Engineer: The target is an Sm domain-containing protein from Tubulinosematidae, possibly just one domain of it: MPATNIFESFINKEISVKTQDTMYYGKLISIDGYLNCILENSTIVFNNNELKEDVLFIKGASIDHISIK

The starting binder is a nanobody, numbered sequentially along its chain: EVQLQASGGGFVQPGGSLRLSCAASGYTIGDHPMGWFRQAPGKEREFVSAIDSDSDDPTYYADSVKGRFTISRDNSKNTVYLQMNSLRAEDTATYYCAPVRKVSGGGDVSGYDYWGQGTQVTVSS

Predicted complex (target, then binder):
């Protein structure tokens, strides 16, 4: 059973999400108790590259941490 | 060749309901997360709802529609639905269905960058 998700207060804020080797920046639209989340207007930063995505779904199992940008 | 056909839009009074459908061909709906998006004239396209392809089909909603809209999927009909209840004037937009790009274990991003045809929803008294 998922725990109460303290990251719900981050909804509609610009956040950063760290996975193993990649940073994701964007507006947090939705998140569940397993940290699966939806980002809007996302920037993906990997090595020296930046990619843009309108909407990105990130599985919580991939996430090292989430921060307010 | 992939085709996504959104339908079910129309004119409705505030407080009313509509059910949108997104039928797919050349693409299996249950293999990847699917989403609904909307765009009002003069505004950027925005996320409405998504349904994941994992077991139990987890669902996600923008705050502005949470509690009023329900996404669902029927894999036997290769179709995704959006039940829209308690409609408001600000829900007026063209609604689109599309695959949602996904980051999973290992940080890999997967999915198609394809947009189907939209269906117009107009909420007006």
């Amino acid at each position: 059973m998922p725990a109460t998700n303290i990251f719900e207060s981050f909804i509609n804020k610009e956040i950063s999400v760290k996975t193993q080797d990649t940073m994701y920046y964007g507006k947090l639209i939705s998140i569940d108790g397993y940290l699966n989340c939806i980002l809007e207007n996302s920037t993906i930063v990997f090595n020296n590259n930046e990619l843009k995505e309108d909407v990105l779904f990130i599985k919580g199992a991939s996430i090292d941490h989430i921060s307010i940008k | 060749e992939v085709q996504l056909q959104a339908s079910g839009g129309g004119f409705v009074q505030p407080g009313g309901s509509l059910r949108l459908s997104c039928a797919a061909s050349g693409y299996t709906i249950g293999d990847h997360p699917m989403g609904w998006f909307r765009q009002a004239p003069g505004k950027e396209r925005e996320f409405v709802s998504a349904i994941d392809s994992d077991s139990d089909d987890p669902t996600y909603y923008a705050d502005s529609v949470k509690g009023r809209f329900t996404i669902s999927r029927d894999n036997s009909k290769n179709t995704v639905y959006l039940q829209m209840n308690s409609l408001r004037a600000e829900d007026t937009a063209t609604y689109y269905c599309a695959p949602v790009r996904k980051v999973s274990g290992g940080g890999d991003v997967s999915g198609y960058d394809y947009w189907g045809q939209g269906t117009q929803v107009t909420v007006s008294s």

Where does it sit?

Analyst: Against a largely strand-built surface of the target. CDR3 pairs its backbone with target Phe57 and Lys59, while binder framework residues Phe37, Phe47 and Tyr60 cover a patch including target Ile38, Val55 and Phe57. All structures and effects here come from prediction, with no binding measured. Each candidate is compared with the parent sequence, the best design so far.

Engineer: Binder Arg101, in CDR3, makes a salt bridge with target Glu53 and a backbone hydrogen bond with Phe57. Does Arg101Ser damage binding?

Analyst: It does; predicted binding suffers. Serine keeps the backbone bond and hydrogen-bonds to Glu53, but probably cannot replace the charge pairing.

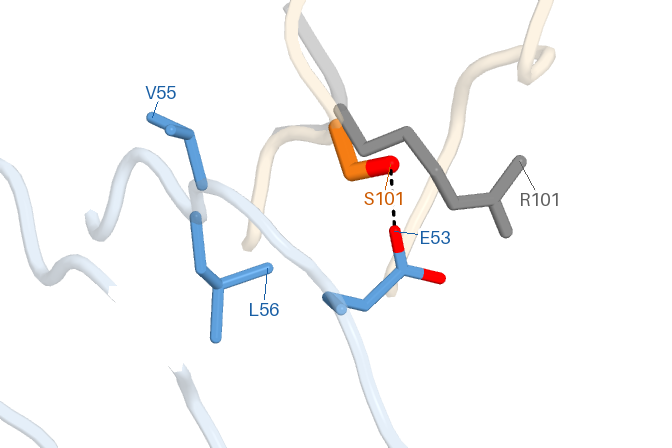
Arg101Ser near target Glu53, Val55 and Leu56, with the old side chain gray, the new one orange and target residues blue. Throughout, dashed lines are the polar contacts of just the one model drawn; the text counts only contacts that most of the models share.

Engineer: In CDR3, Val100 grazes target Val55 and Phe57, Lys102 rests on Phe57 and Lys59, and Asp108 has no stable partner. Could Val100Ile, Lys102Val and Asp108Leu weaken the interaction?

Analyst: Unlikely; they are predicted to strengthen it, and this becomes the parent sequence. Ile100 packs against Phe57, Val102 keeps both contacts, and Leu108 brushes target Ile44, Glu53 and Leu56, though binder Ser104 loses its bond to target Ser62. Better nonpolar packing and one less positive charge beside Lys59 may both help.

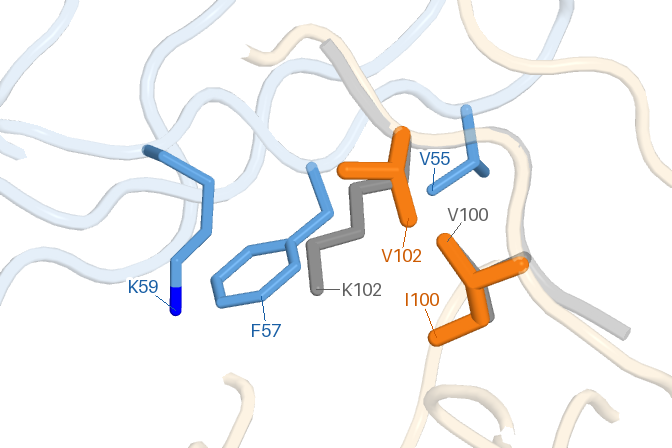
Lys102Val and Val100Ile with target Val55, Phe57 and Lys59.

Engineer: Asp52, in CDR2, touches target Phe57 and forms a salt bridge with Lys59. Is Asp52Leu favourable?

Analyst: No, it is predicted to be strongly unfavourable. The binder has no reliable placement, so contacts cannot tell us whether charge or shape is responsible.

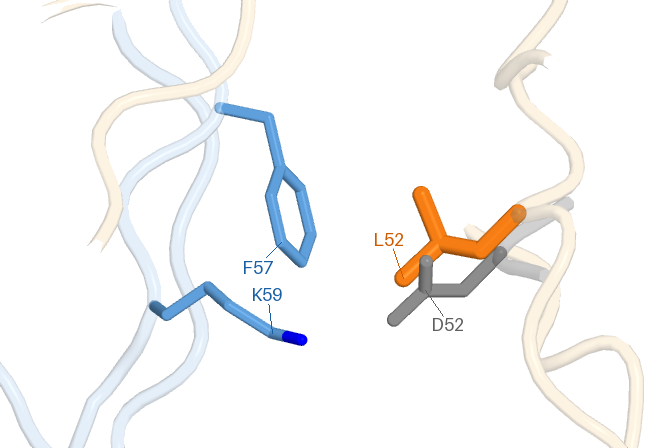
Asp52Leu with target Phe57 and Lys59.

Engineer: Take Asp52 again, plus two CDR3 residues. Val103 contacts target Tyr24, Leu56 and Ile58 and pairs backbones with Phe57 and Lys59; Gly105 hydrogen-bonds to Ser62. Is the Asp52Gln, Val103Ile, Gly105Leu candidate a poorer binder?

Analyst: Yes, much poorer in the prediction. Gln52 lacks the salt bridge, Ile103 loses Leu56, and Leu105 trades its bond for packing on target Ala61 and Ser62. Binder Pro33 also leaves Phe57. The larger side chains may unsettle the fit together.

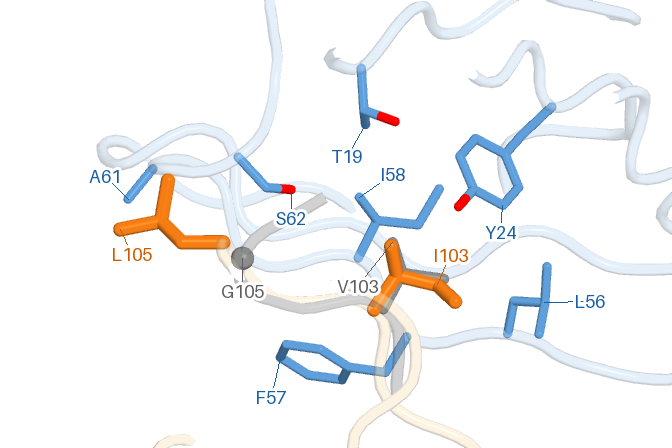
Val103Ile and Gly105Leu with target Tyr24, Leu56, Ile58, Ala61 and Ser62.

Engineer: Pro33, in CDR1, lies against target Phe57. Assess whether Pro33Trp damages binding.

Analyst: It does; predicted binding suffers badly, and no convincing complex forms. Several binder residues already surround Phe57, so tryptophan probably lacks room.

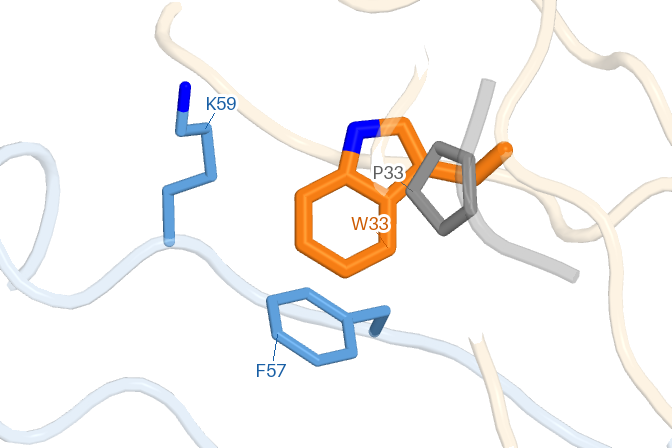
Pro33Trp with target Phe57 and Lys59.

Engineer: Asp54, in CDR2, pairs with target Lys59, Val102 touches Phe57 and Lys59, and Gly106, in CDR3, skims Thr19 and Thr22. Could Asp54Leu, Val102Ser and Gly106Leu weaken the interaction?

Analyst: Yes, they likely weaken it greatly, leaving the pose uncertain. Losing a charge pair and a nonpolar contact could explain that, but the effects are inseparable.

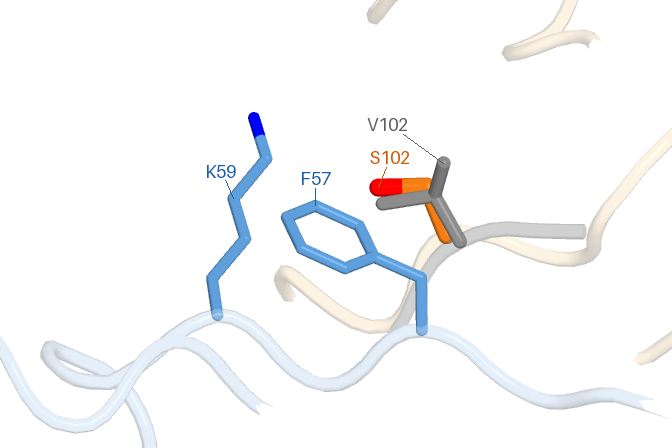
Val102Ser with target Phe57 and Lys59.

Engineer: Arg101 pairs with target Glu53, Val103 sits among Tyr24, Leu56 and Ile58, and Ser104, also in CDR3, just reaches Lys59 and Ser62. Are Arg101Met, Val103Ile and Ser104Lys favourable?

Analyst: No, the prediction is very unfavourable, with no dependable pose. Methionine cannot form the salt bridge, and the new lysine might repel Lys59, though neither explanation is tested alone.

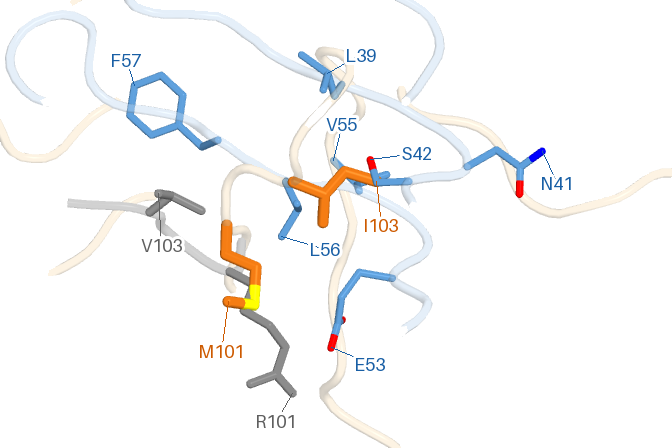
Val103Ile and Arg101Met, laid onto the earlier pose, with target Glu53, Val55, Leu56 and Phe57.

Engineer: With Ser104 making only those light contacts, is the Ser104Gly candidate a poorer binder?

Analyst: Yes, it is predicted to be poorer. Gly104 gains a backbone bond to target Ser62 while binder Gly105 loses its own. That exchange explains little; extra loop flexibility may be the cost.

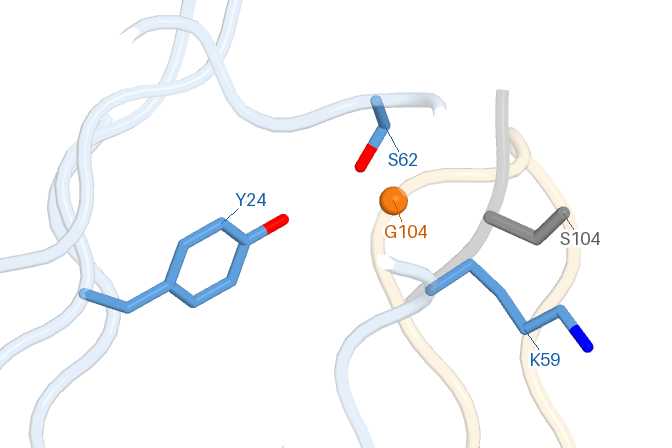
Ser104Gly with target Tyr24, Lys59 and Ser62.

Engineer: Gly105 bonds to target Ser62 through its backbone. Does Gly105Thr damage binding?

Analyst: It doesn't; predicted binding improves, giving a new parent sequence. Threonine swaps the bond for packing against target Ala61 and Ser62. Binder Leu108 settles on target Ile44, while Val102 leaves Phe57. A compact side chain may add contact and steady the loop.

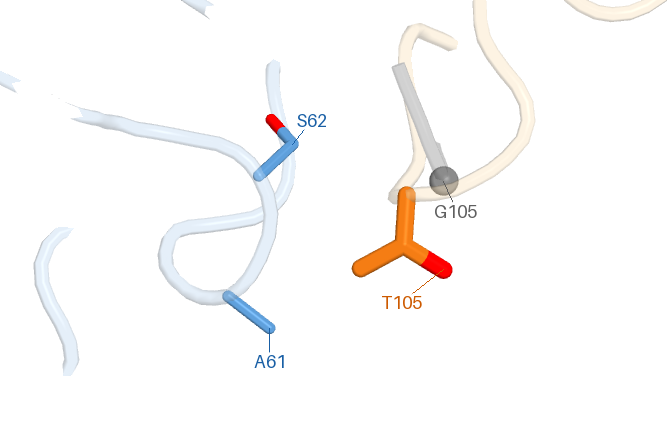
Gly105Thr with target Ala61 and Ser62.

Engineer: Now Arg101 contacts target Glu53, Leu56 and Phe57, Thr105 rests on Ala61 and Ser62, and Gly106 has no lasting contact. Could Arg101Lys, Thr105Gly and Gly106Arg weaken the interaction?

Analyst: Unlikely; they should strengthen it in the model, and all are carried forward. Lys101 keeps the salt bridge and backbone bond, and Gly105 regains its Ser62 bond. Arg106 hydrogen-bonds to target Thr19, Gln20 and Asp21, forming a salt bridge with Asp21 too. Binder Gly107 and Val109 engage target Tyr24, and Val102 returns to Phe57, though Leu108 leaves Ile44. The arginine network is a plausible cause, but it is not isolated.

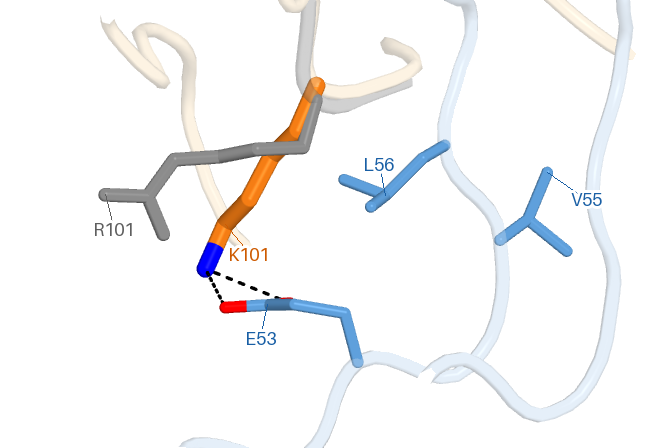
Arg101Lys with target Glu53, Val55 and Leu56.

Engineer: Gly105 bonds to target Ser62, Arg106 holds Thr19 through Asp21, and Leu108 grazes Tyr24. Are Gly105Asp, Arg106Ser and Leu108Ile favourable?

Analyst: No, they are predicted to be unfavourable. Asp105 adds a bond to Ser62 and Ile108 packs against Tyr24 and Ile44, but Ser106 holds nothing steadily, and binder Gly107 and Val109 release Tyr24. The losses seem to outweigh the gains.

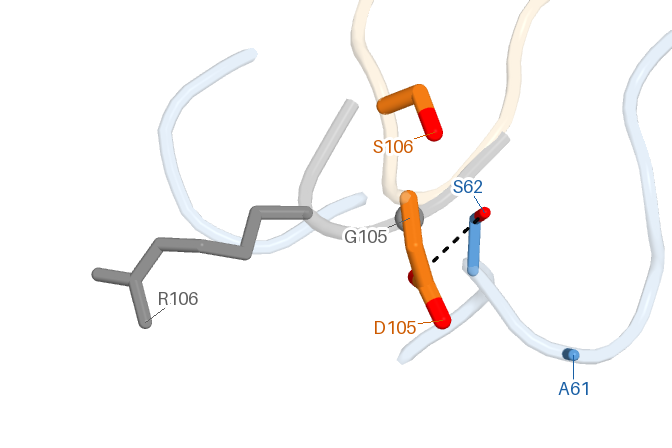
Arg106Ser and Gly105Asp with target Ala61 and Ser62, the old binder laid onto the new pose.

Engineer: Asp52 still touches target Phe57 and pairs with Lys59. Is the Asp52Val candidate a poorer binder?

Analyst: No, it is predicted to be about equivalent, and the parent sequence stays. Valine keeps Phe57, and binder Ser104 now packs against Lys59, so this salt bridge appears dispensable here. Valine may fit better than the longer leucine or glutamine, though those had a different parent sequence.

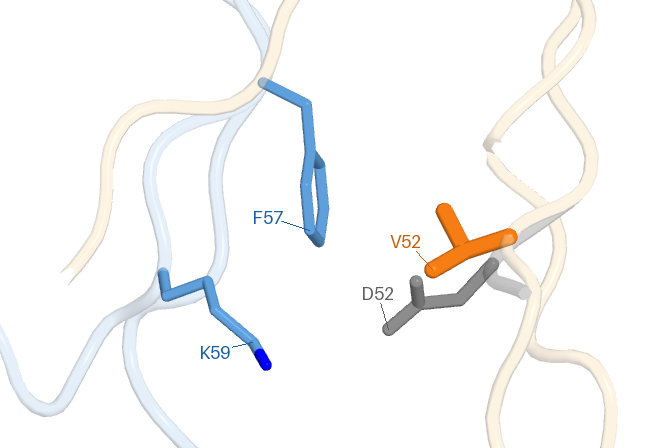
Asp52Val with target Phe57 and Lys59.

Engineer: Val103 nestles among target Tyr24, Leu56 and Ile58, Ser104 brushes Lys59 and Ser62, and Gly105 bonds to Ser62. Assess whether Val103Arg, Ser104Asp and Gly105Ser damage binding.

Analyst: They do; predicted binding drops sharply. Arg103 reaches target Asp21 and bonds to Tyr24 but loses Leu56, while Asp104 and Ser105 make only glancing contact. Binder Arg106 loses its bonds to target Thr19 and Gln20, so the arginines may compete for one loop.

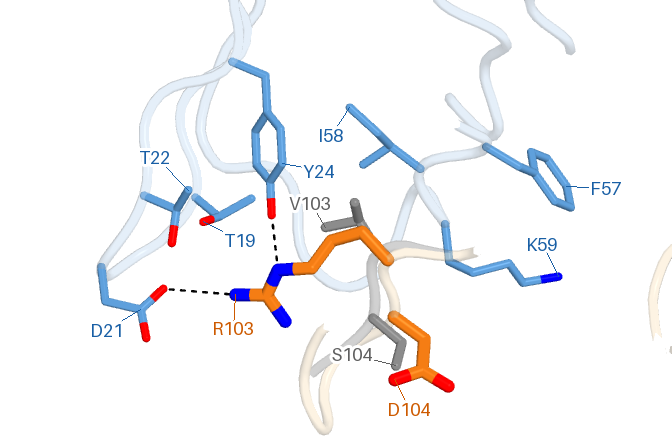
Val103Arg and Ser104Asp with target Asp21, Tyr24, Ile58 and Lys59.

Engineer: Lys101 pairs with target Glu53, Val102 lies on Phe57 and Lys59, and Arg106 grips Thr19 through Asp21. Could Lys101Arg, Val102Lys and Arg106Gly weaken the interaction?

Analyst: Yes, a large weakening is expected. Arg101 preserves the contacts, but Lys102 puts positive charge beside Lys59, and Gly106 merely skims target Ser62. Binder Gly107 and Val109 lose target Tyr24, and Val103 loses Leu56. Repulsion and the missing loop anchor probably both contribute.

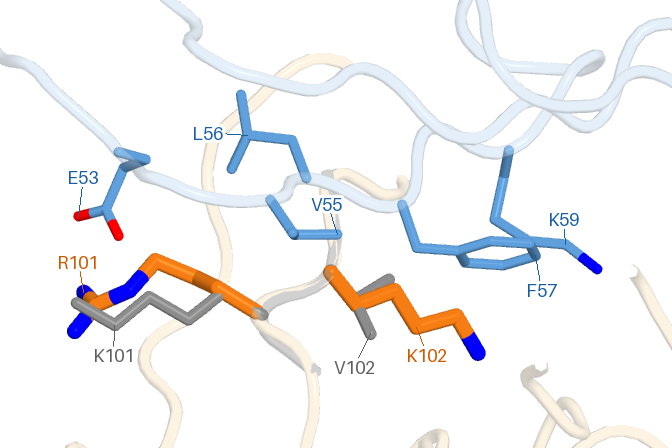
Lys101Arg and Val102Lys with target Glu53, Phe57 and Lys59.

Engineer: From those same contacts, are Lys101Pro, Val102Lys and Arg106Pro favourable?

Analyst: No, they are predicted to be highly unfavourable. Pro101 keeps the backbone bond without the salt bridge, Lys102 stays on Phe57 and Lys59, and Pro106 finds no steady partner. Binder Gly107 and Val109 again leave target Tyr24. Extra packing by binder Ile100 and Ser104 apparently cannot replace the lost charge pairs.

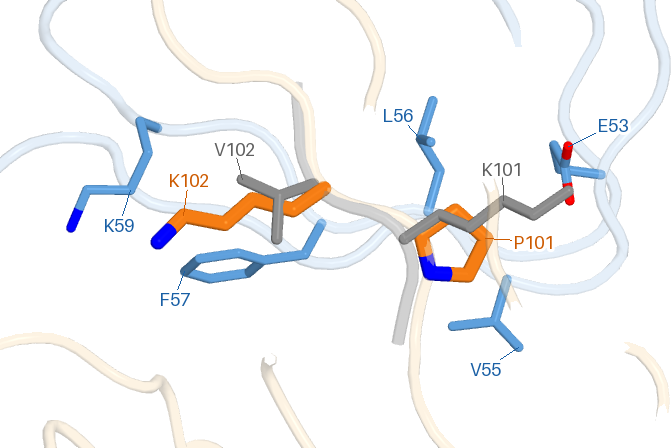
Lys101Pro and Val102Lys with target Glu53, Phe57 and Lys59.

Engineer: Val102 sits against target Phe57 and Lys59. Is the Val102Leu candidate a poorer binder?

Analyst: Yes, a poorer binder by prediction. Leucine touches the same residues, so contacts do not explain it. Valine, branched near the backbone, may better suit this strand-like stretch.

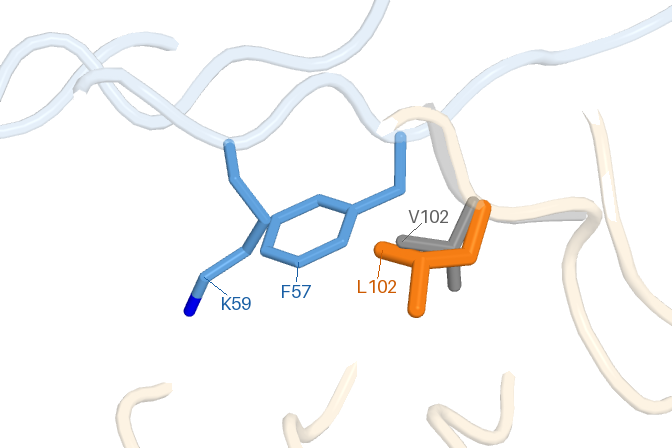
Val102Leu with target Phe57 and Lys59.

Engineer: Which design is best overall?

Analyst: The one carrying Val100Ile, Arg101Lys, Lys102Val, Gly106Arg and Asp108Leu, predicted to bind far better than the start, with a confidently modelled interface: EVQLQASGGGFVQPGGSLRLSCAASGYTIGDHPMGWFRQAPGKEREFVSAIDSDSDDPTYYADSVKGRFTISRDNSKNTVYLQMNSLRAEDTATYYCAPIKVVSGRGLVSGYDYWGQGTQVTVSS

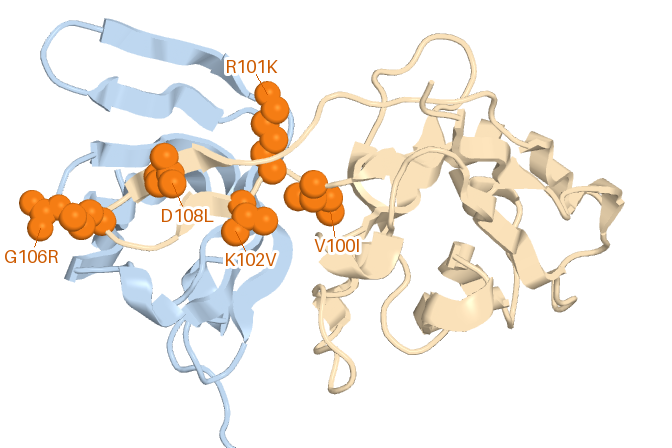
The whole final complex, with the target pale blue, the binder pale orange and the side chains that differ from the start as orange spheres.

Engineer: What does this target want from a binder?

Analyst: The predictions favour CDR3 backbone pairing with target Phe57 and Lys59, supported by binder Pro33 and framework Phe37, Phe47 and Tyr60. Along CDR3, they favour isoleucine at 100, a positive side chain at 101 facing target Glu53, and valines at 102 and 103. Arginine at 106 engages target Thr19 through Asp21, accompanied by binder Gly107 and Val109 on target Tyr24. Several of these preferences rest on combined mutations.

Binder position 105 accepts glycine or threonine, depending on context, and 52 accepts aspartate or valine in the best design. The predictions argue against bulk at 33, longer side chains at 52 or 102, glycine at 104, losing the charge at 101 or 106, and probably a positive charge beside target Lys59.